# Shaping a minibinder around a target tyrosine

A tyrosine on a β-strand offers a binder both a broad ring to lean on and a hydroxyl to hydrogen-bond with. It belongs to our target, a DNA primase/polymerase bifunctional N-terminal domain-containing protein from Streptomyces.

Target sequence: MSIAPEAVRREAVAAWLAGSLNRPRNAHQEWTAYGVALLALGRRFSAVRLAEELVRAAARSTDTAAVNNALHGPVIHDPRGQWFYALVPSAPPVQDLGPYAAHLGLGCYLGVPRVSDNRPDRLASYWVIPPSAPGALCDPDRVIGLIEAGSAALGEGGASG

Starting minibinder, 88 residues: MKKEEIVKKVKEIVKKEYGVTEMSLILFDDGDARHVNVFFKDGENVRAFAVIVDEEKKTVYKANSDDGTTKASLAKESLDTVTDDEED

Folding the sequences together gives this model.
């Protein structure tokens, strides 16, 4: 194996993500030209959109270590929009996610940064946690757990603070 | 719908919502519908969203999409192009 494992993994991950489109070449061209590619959700993977305040409340911060500790899977941060996106299997959740989160599935699109864009940037989307391998996704149960913890802390501050 | 009509209607959406007339459009078929990915400069960012062609109603509409963003200084292509992957 003469190719560095990280470069091979990154290429395989990008190809897997691009495969959400019928024309994966479009994603590669968009990443090259603009640094962001519009990918279809609900086919190979979906996303759970999480408010920054929800993540902060649940994980006590929004830095990489805190997010990784909670989710253990691929997460994008859009600081301009104040959203996190956890990539999850395509099947929608059976639970109501509440007012701080939304499942984005079939019929939705997401602007996804290059896999190599994994450093915080106040103006650009980036991977807090890039995918570790093709097909690696967040466990929906962990995502729901984070939503429940954050919602309890935000909505209620309530009975117990 | 013809390419020129699609381009015109997409530009109308972008101008109405963002006040921008310069943009790059990529037209392609994606399963059941023709799509347009739109890229334009908004201040220090390049923003992107998807538009769907509704052939039955002869119109276009913005897909339910969350913006992709990147710094405008990182865009390597002109933001004044139209590409149709089906015609090349």
């Amino acid at each position: 194996m003469s190719i560095a494992p990280e470069a091979v993994r990154r290429e395989a991950v990008a190809a897997w993500l691009a495969g959400s489109l019928n024309r994966p070449r479009n994603a590669h061209q968009e990443w090259t030209a603009y640094g962001v590619a519009l990918l279809a959700l609900g086919r190979r993977f979906s996303a759970v959109r999480l408010a920054e305040e929800l993540v902060r409340a649940a994980a006590r911060s929004t830095d990489t270590a805190a997010v990784n500790n909670a989710l253990h899977g691929p997460v994008i941060h859009d600081p301009r929009g104040q959203w996190f996106y956890a990539l999850v299997p395509s099947a929608p959740p059976v639970q109501d996610l509440g007012p701080y989160a939304a499942h984005l599935g079939l019929g939705c699109y997401l602007g996804v940064p290059r896999v190599s864009d994994n450093r915080p940037d106040r103006l650009a989307s980036y991977w807090v946690i890039p995918p570790s391998a093709p097909g690696a996704l967040c466990d929906p149960d962990r995502v729901i757990g984070l939503i429940e913890a954050g919602s309890a802390a935000l909505g209620e501050g309530g009975a117990s603070g | 719908m013809k390419k020129e009509e699609i381009v015109k209607k997409v530009k109308e959406i972008v101008k109405k919502e963002y006040g921008v007339t310069e943009m790059s459009l990529i037209l392609f078929d994606d399963g059941d519908a023709r799509h347009v990915n739109v890229f334009f400069k908004d201040g220090e960012n390049v923003r992107a969203f998807a538009v769907i062609v509704d052939e039955e109603k002869k119109t276009v509409y913005k897909a339910n999409s969350d913006d992709g963003t990147t710094k405008a200084s990182l865009a390597k292509e002109s933001l004044d192009t139209v590409t149709d992957d089906e015609e090349d």

That tyrosine is Y109. The target site also includes E30 and Y34 on a helix, and several charged loop residues. Every structure and effect described here is computed by a predictive model, not measured. Each variant is made from the reference, the best design so far, and compared with it.

## H35V

What happens when valine replaces a histidine on the binder's second strand?

Result: H35V ranks better and becomes the reference. The histidine both touches and hydrogen-bonds to target Y109. Valine keeps only the packing, while binder D30 takes up a hydrogen bond to Y109 and drops one to target N22. Valine favors strands, so it may support this surface while leaving the polar role to D30.

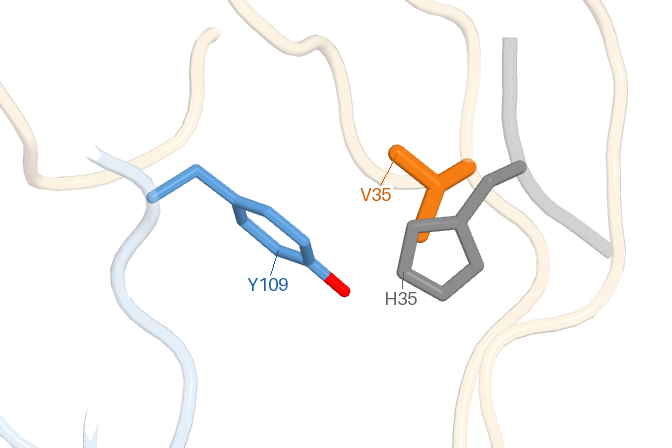
H35V beside target Y109, with the old side chain gray, the new one orange and the target blue. Only one of the repeated predictions is pictured each time, with dashes for its possible hydrogen bonds; the text follows the consensus of the predictions, so the two can differ.

## D29T

Threonine also favors strands, so how does D29T fare on the first one?

Result: Predicted affinity decreases sharply. The aspartate only grazes target N22, and threonine gains a backbone hydrogen bond to target N26. However, the binder shifts, pulling its S24 off target Y34 and its I26 off target E30. D29 may help position the strand.

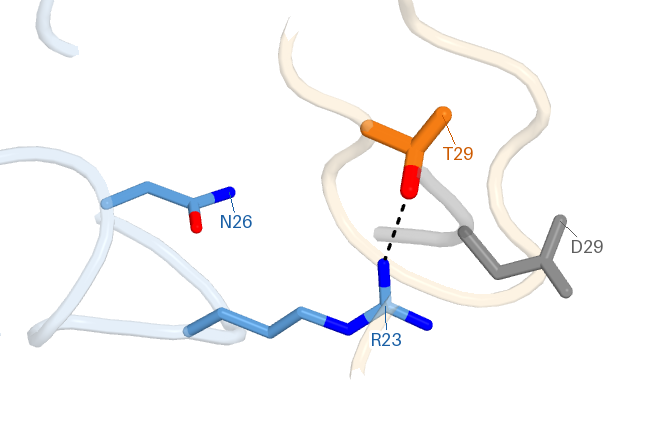
D29T near target R23 and N26, with the old binder laid onto the new pose.

## D66S

What follows when D66S removes a charge from a binder loop?

Result: Computed binding goes up, and D66S is carried forward. The salt bridge to target R49 disappears, but serine still packs against and hydrogen-bonds to target Y85. It also touches target L110 and pairs its backbone with target Y109 and G111. A closer fit of the smaller residue may outweigh the lost charge pair.

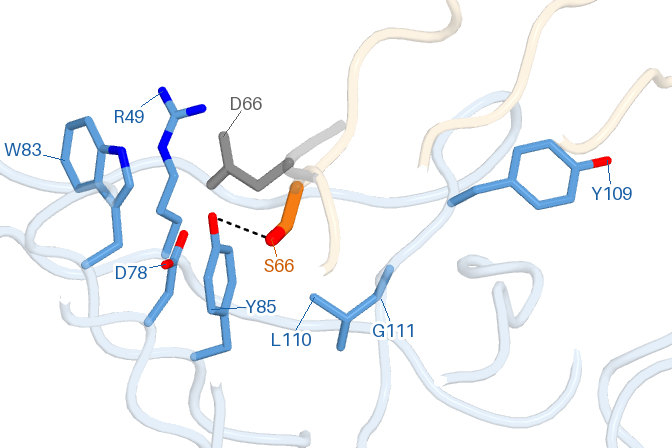
D66S among target R49, Y85, Y109, L110 and G111.

## D29S and G31L

How does D29S on the first strand combine with G31L in the adjoining loop?

Result: The pair scores far below the reference. Serine gains a backbone hydrogen bond to target N26, while leucine finds no lasting partner where glycine skimmed target N22. Between them, binder D30 loses its salt bridge and backbone hydrogen bond to target R43. Either change could be distorting this turn.

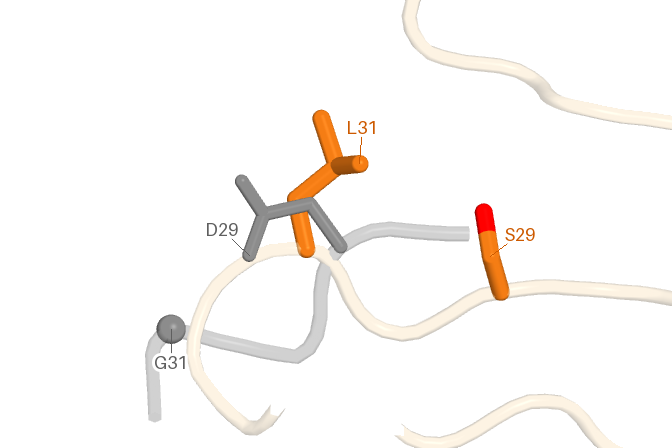
D29S and G31L, with the old binder laid onto the new pose and no target residue close enough to draw.

## F39R and A48S

What if the second and third strands become more polar through F39R and A48S?

Result: These changes are predicted to destabilize the complex greatly. Arginine retains phenylalanine's contacts with target E30 and Y34, adding a salt bridge to E30 and a hydrogen bond to the backbone of target V36. Serine hardly reaches target L38, where alanine rested. Burying polar groups may cost more than the new bonds repay, though neither change is isolated.

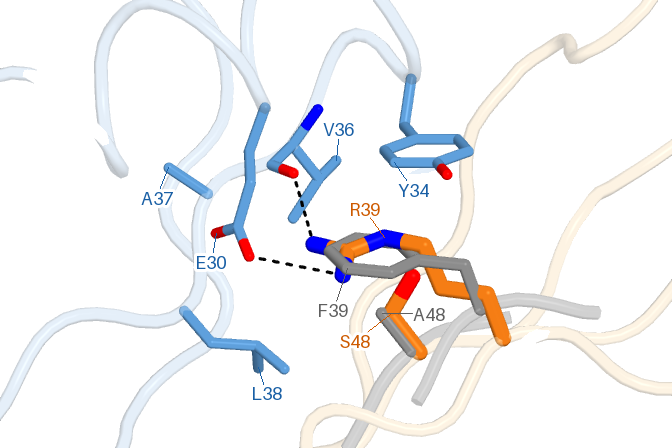
F39R and A48S with target E30, Y34, V36 and L38.

## F39A

How does the second strand respond to F39A alone?

Result: This variant ranks far worse. Alanine still touches target Y34 but no longer reaches E30. Binder I26 and L79 also lose their contacts with target E30 and Y34, respectively, suggesting that the ring organizes a wider patch of packing.

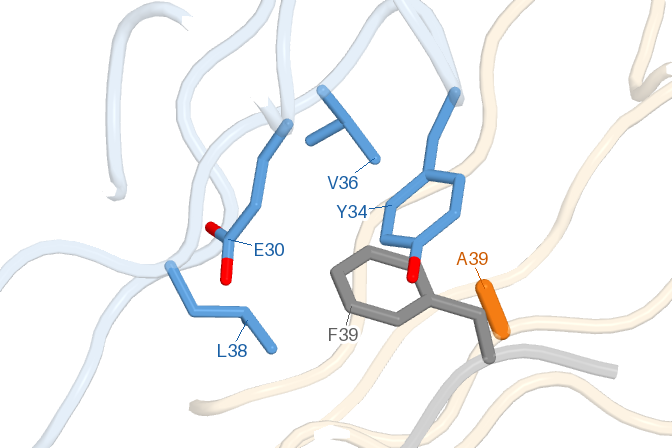
F39A facing target E30, Y34, V36 and L38.

## I26T

What does the smaller, more polar side chain of I26T do on the first strand?

Result: Predicted affinity is about unchanged, so the reference stays. Isoleucine lies against target E30, whereas threonine has no consistent contact. That packing alone seems dispensable.

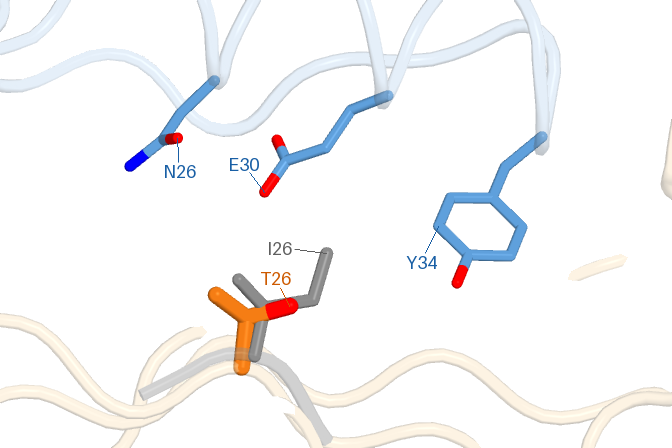
I26T near target N26, E30 and Y34.

## D30K and F49A

What comes of reversing a first-strand charge with D30K while F49A trims the third strand?

Result: Computed binding goes down steeply. The aspartate forms a salt bridge with target R43 and a hydrogen bond with target Y109. Lysine makes neither, and R43 may repel it. Binder position 49 only brushes target L38 before and after, but losing its ring could also weaken the binder's fold.

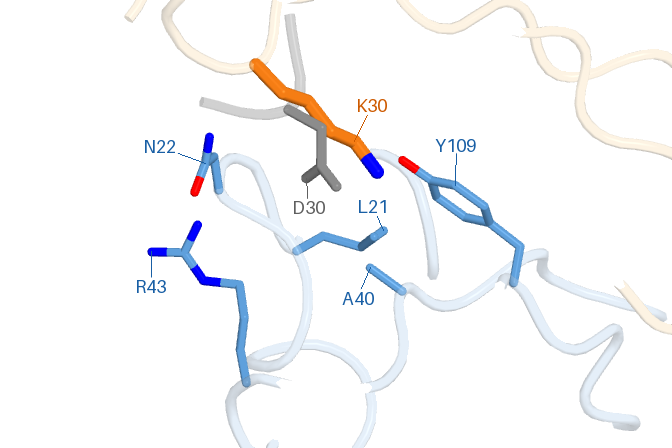
D30K among target L21, N22, A40, R43 and Y109.

## E87D

Does shortening an acidic side chain in the binder's tail with E87D matter?

Result: The variant scores level with the reference and is not kept. Glutamate has only a glancing contact with target R23 and aspartate has no steady one, so little appears to be at stake.

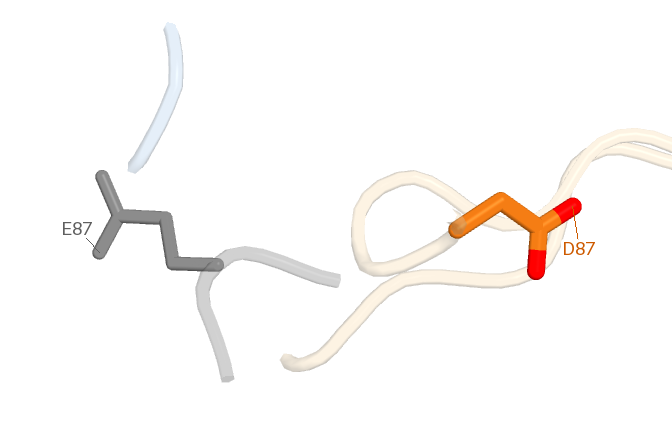
E87D, with the old binder laid onto the new pose and no target residue within drawing range.

## F28Y

What is the effect of adding a hydroxyl to the first strand with F28Y?

Result: Computed binding holds about steady, and F28 stays. Phenylalanine skims target N26, and tyrosine adds only faint contacts with target L21 and Y109. The hydroxyl gains no hydrogen bond across the interface.

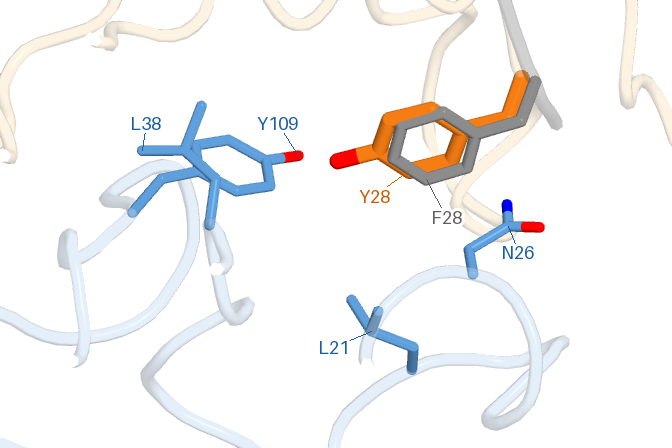
F28Y near target L21, N26, L38 and Y109.

## D67T and D85L

How does the binder fare when D67T and D85L remove two loop charges?

Result: It ranks about the same, and neither change is kept. Threonine gives up a salt bridge with target R80 and just grazes target D78. Leucine preserves the aspartate's hydrogen bond to target R23, plausibly because that bond uses the binder's backbone.

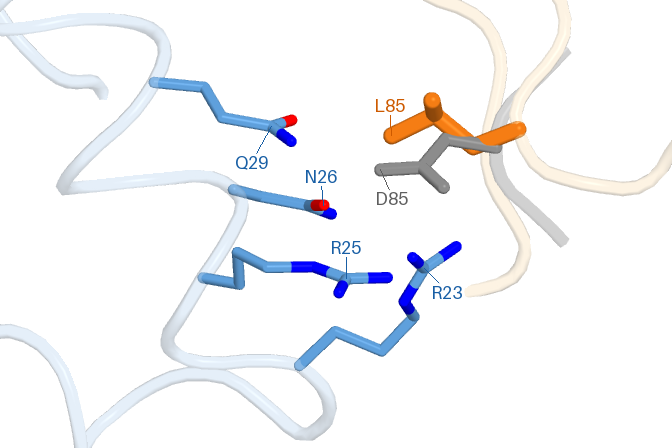
D85L beside target R23, R25, N26 and Q29.

## N45Y and S65G

What happens when N45Y adds a ring to the third strand and S65G removes a loop side chain?

Result: Predicted affinity increases, and both changes enter the reference. Tyrosine keeps asparagine's contact with target L123, extends to target A124 and hydrogen-bonds to target D121. Glycine gives up serine's close packing on target C108 and Y109 and its hydrogen bond to the latter, but binder N64 now pairs backbones with Y109. The ring's reach, the loop's flexibility or both could be responsible.

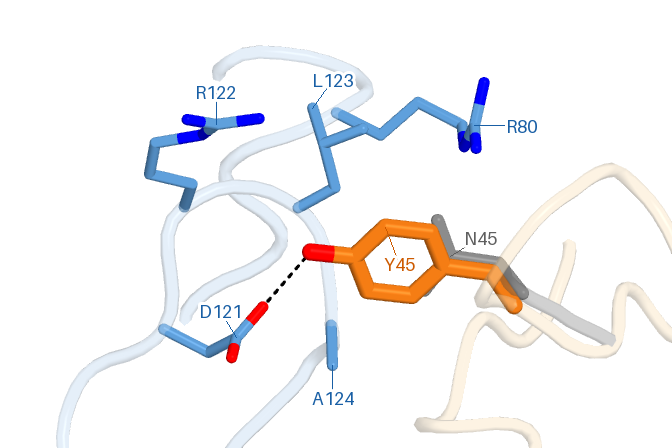
N45Y with target R80, D121, R122, L123 and A124.

## L74I

Does moving a side-chain branch with L74I make a difference in this binder loop?

Result: The ranking hardly moves, and leucine stays. Leucine rests on target R114, whereas isoleucine meets target Y34. Binder S24 and K76 lose hydrogen bonds to the target helix, while binder S66 gains one to target Y85, so gains and losses may cancel.

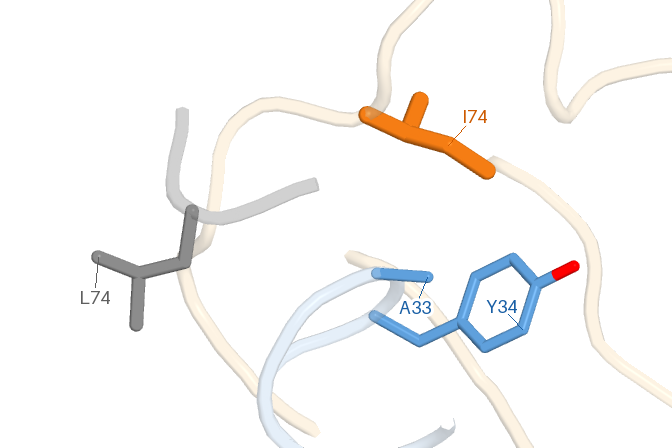
L74I near target A33 and Y34, with the old binder laid onto the new pose.

## N37F and T70M

What do the larger hydrophobic residues of N37F and T70M bring to the second and fifth strands?

Result: Together they score below the reference. Phenylalanine adds contacts with target L21 and Y109 but sacrifices asparagine's hydrogen bond to target E30. Methionine sits against target G35 and V36, as threonine does. Covering the E30 carboxylate without a polar partner is a plausible cost, although T70M may contribute.

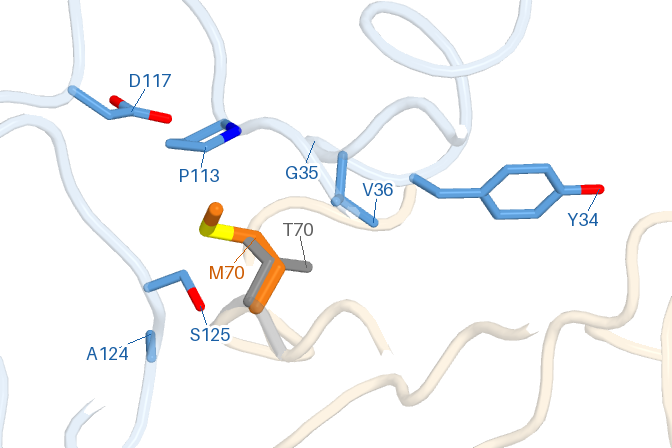
T70M among target Y34, G35, V36, A124 and S125.

## L74E

What if L74E puts a negative charge in the loop?

Result: Predicted affinity stays about level, leaving the reference in place. Glutamate replaces leucine's packing on target R114 with a salt bridge. Competition from water may limit what that charge pair is worth.

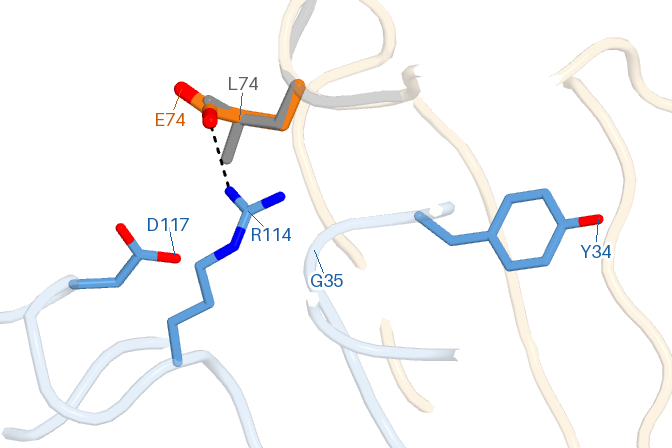
L74E with target Y34, G35, R114 and D117.

## I13F and D85N

How do I13F in the binder's helix and D85N in its tail perform together?

Result: They are predicted to stabilize the complex, and both are kept. The aspartate hydrogen-bonds to target N26. Asparagine keeps that bond, packs against N26, and adds a hydrogen bond to target Q29 and a backbone one to target R23. An amide can both donate and accept hydrogen bonds, which may suit this polar patch. Neither residue at binder position 13 holds a target contact, but an effect through the fold remains possible.

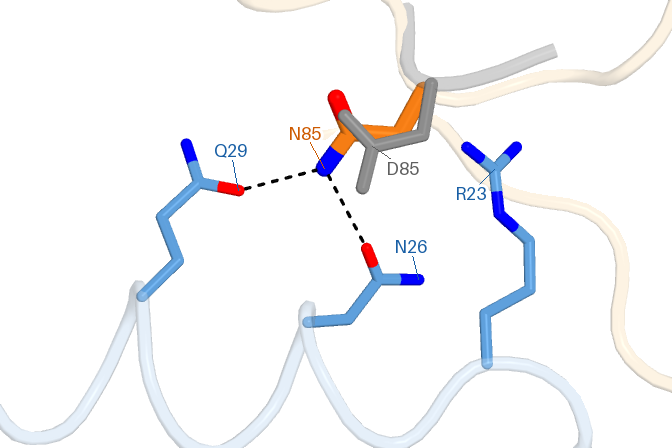
D85N beside target R23, N26 and Q29.

## K71H

What does histidine do in place of lysine on the fifth strand?

Result: K71H leaves computed binding essentially unchanged and is not adopted. Both residues lie against target D121, with histidine offering a hydrogen bond instead of a salt bridge. Binder Y45 loses its own bond to D121, so the polar contacts seem simply to be redistributed.

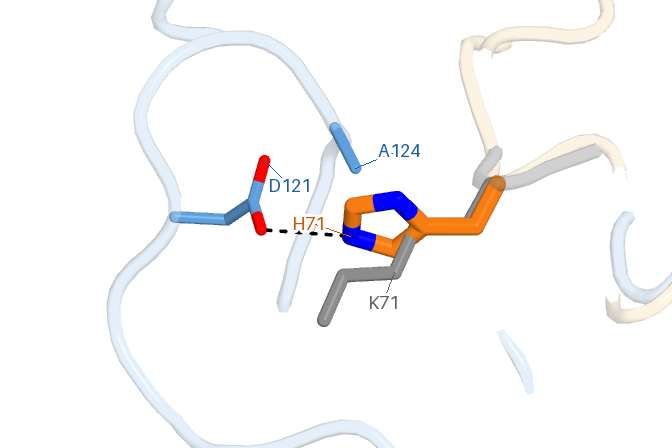
K71H near target D121 and A124.

## What this target wants from a binder

The best design overall carries I13F, H35V, N45Y, S65G, D66S and D85N. It ranks far better than the start, and its interface is predicted with confidence.

Final sequence: MKKEEIVKKVKEFVKKEYGVTEMSLILFDDGDARVVNVFFKDGEYVRAFAVIVDEEKKTVYKANGSDGTTKASLAKESLDTVTDNEED

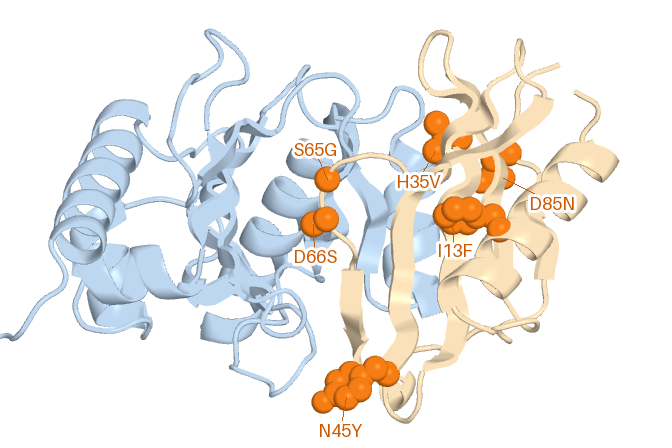
The final complex, with the target pale blue, the binder pale orange and side chains that differ from the start as orange spheres.

Around target Y109, the predictions favor a compact valine at binder position 35 and an aspartate at 30 that also reaches target R43. They prefer serine to aspartate at binder position 66, in a loop that pairs with the target's backbone.

Against target E30 and Y34, they favor phenylalanine at binder position 39 and probably a hydrogen-bond donor such as asparagine at 37. Binder Y45 appears to suit the target loop from D121 to A124, and binder N85 the patch at target N26 and Q29, although their support is shared with S65G and I13F, respectively.

Binder positions 26, 28, 71, 74 and 87 tolerate the changes tried. The predictions argue against replacing binder D29 or shrinking F39 and, from paired changes only, against positive charge at binder positions 30 and 39. Salt bridges alone are a poor guide here: adding one at position 74 leaves computed binding level, while giving one up at 66 accompanies a predicted gain.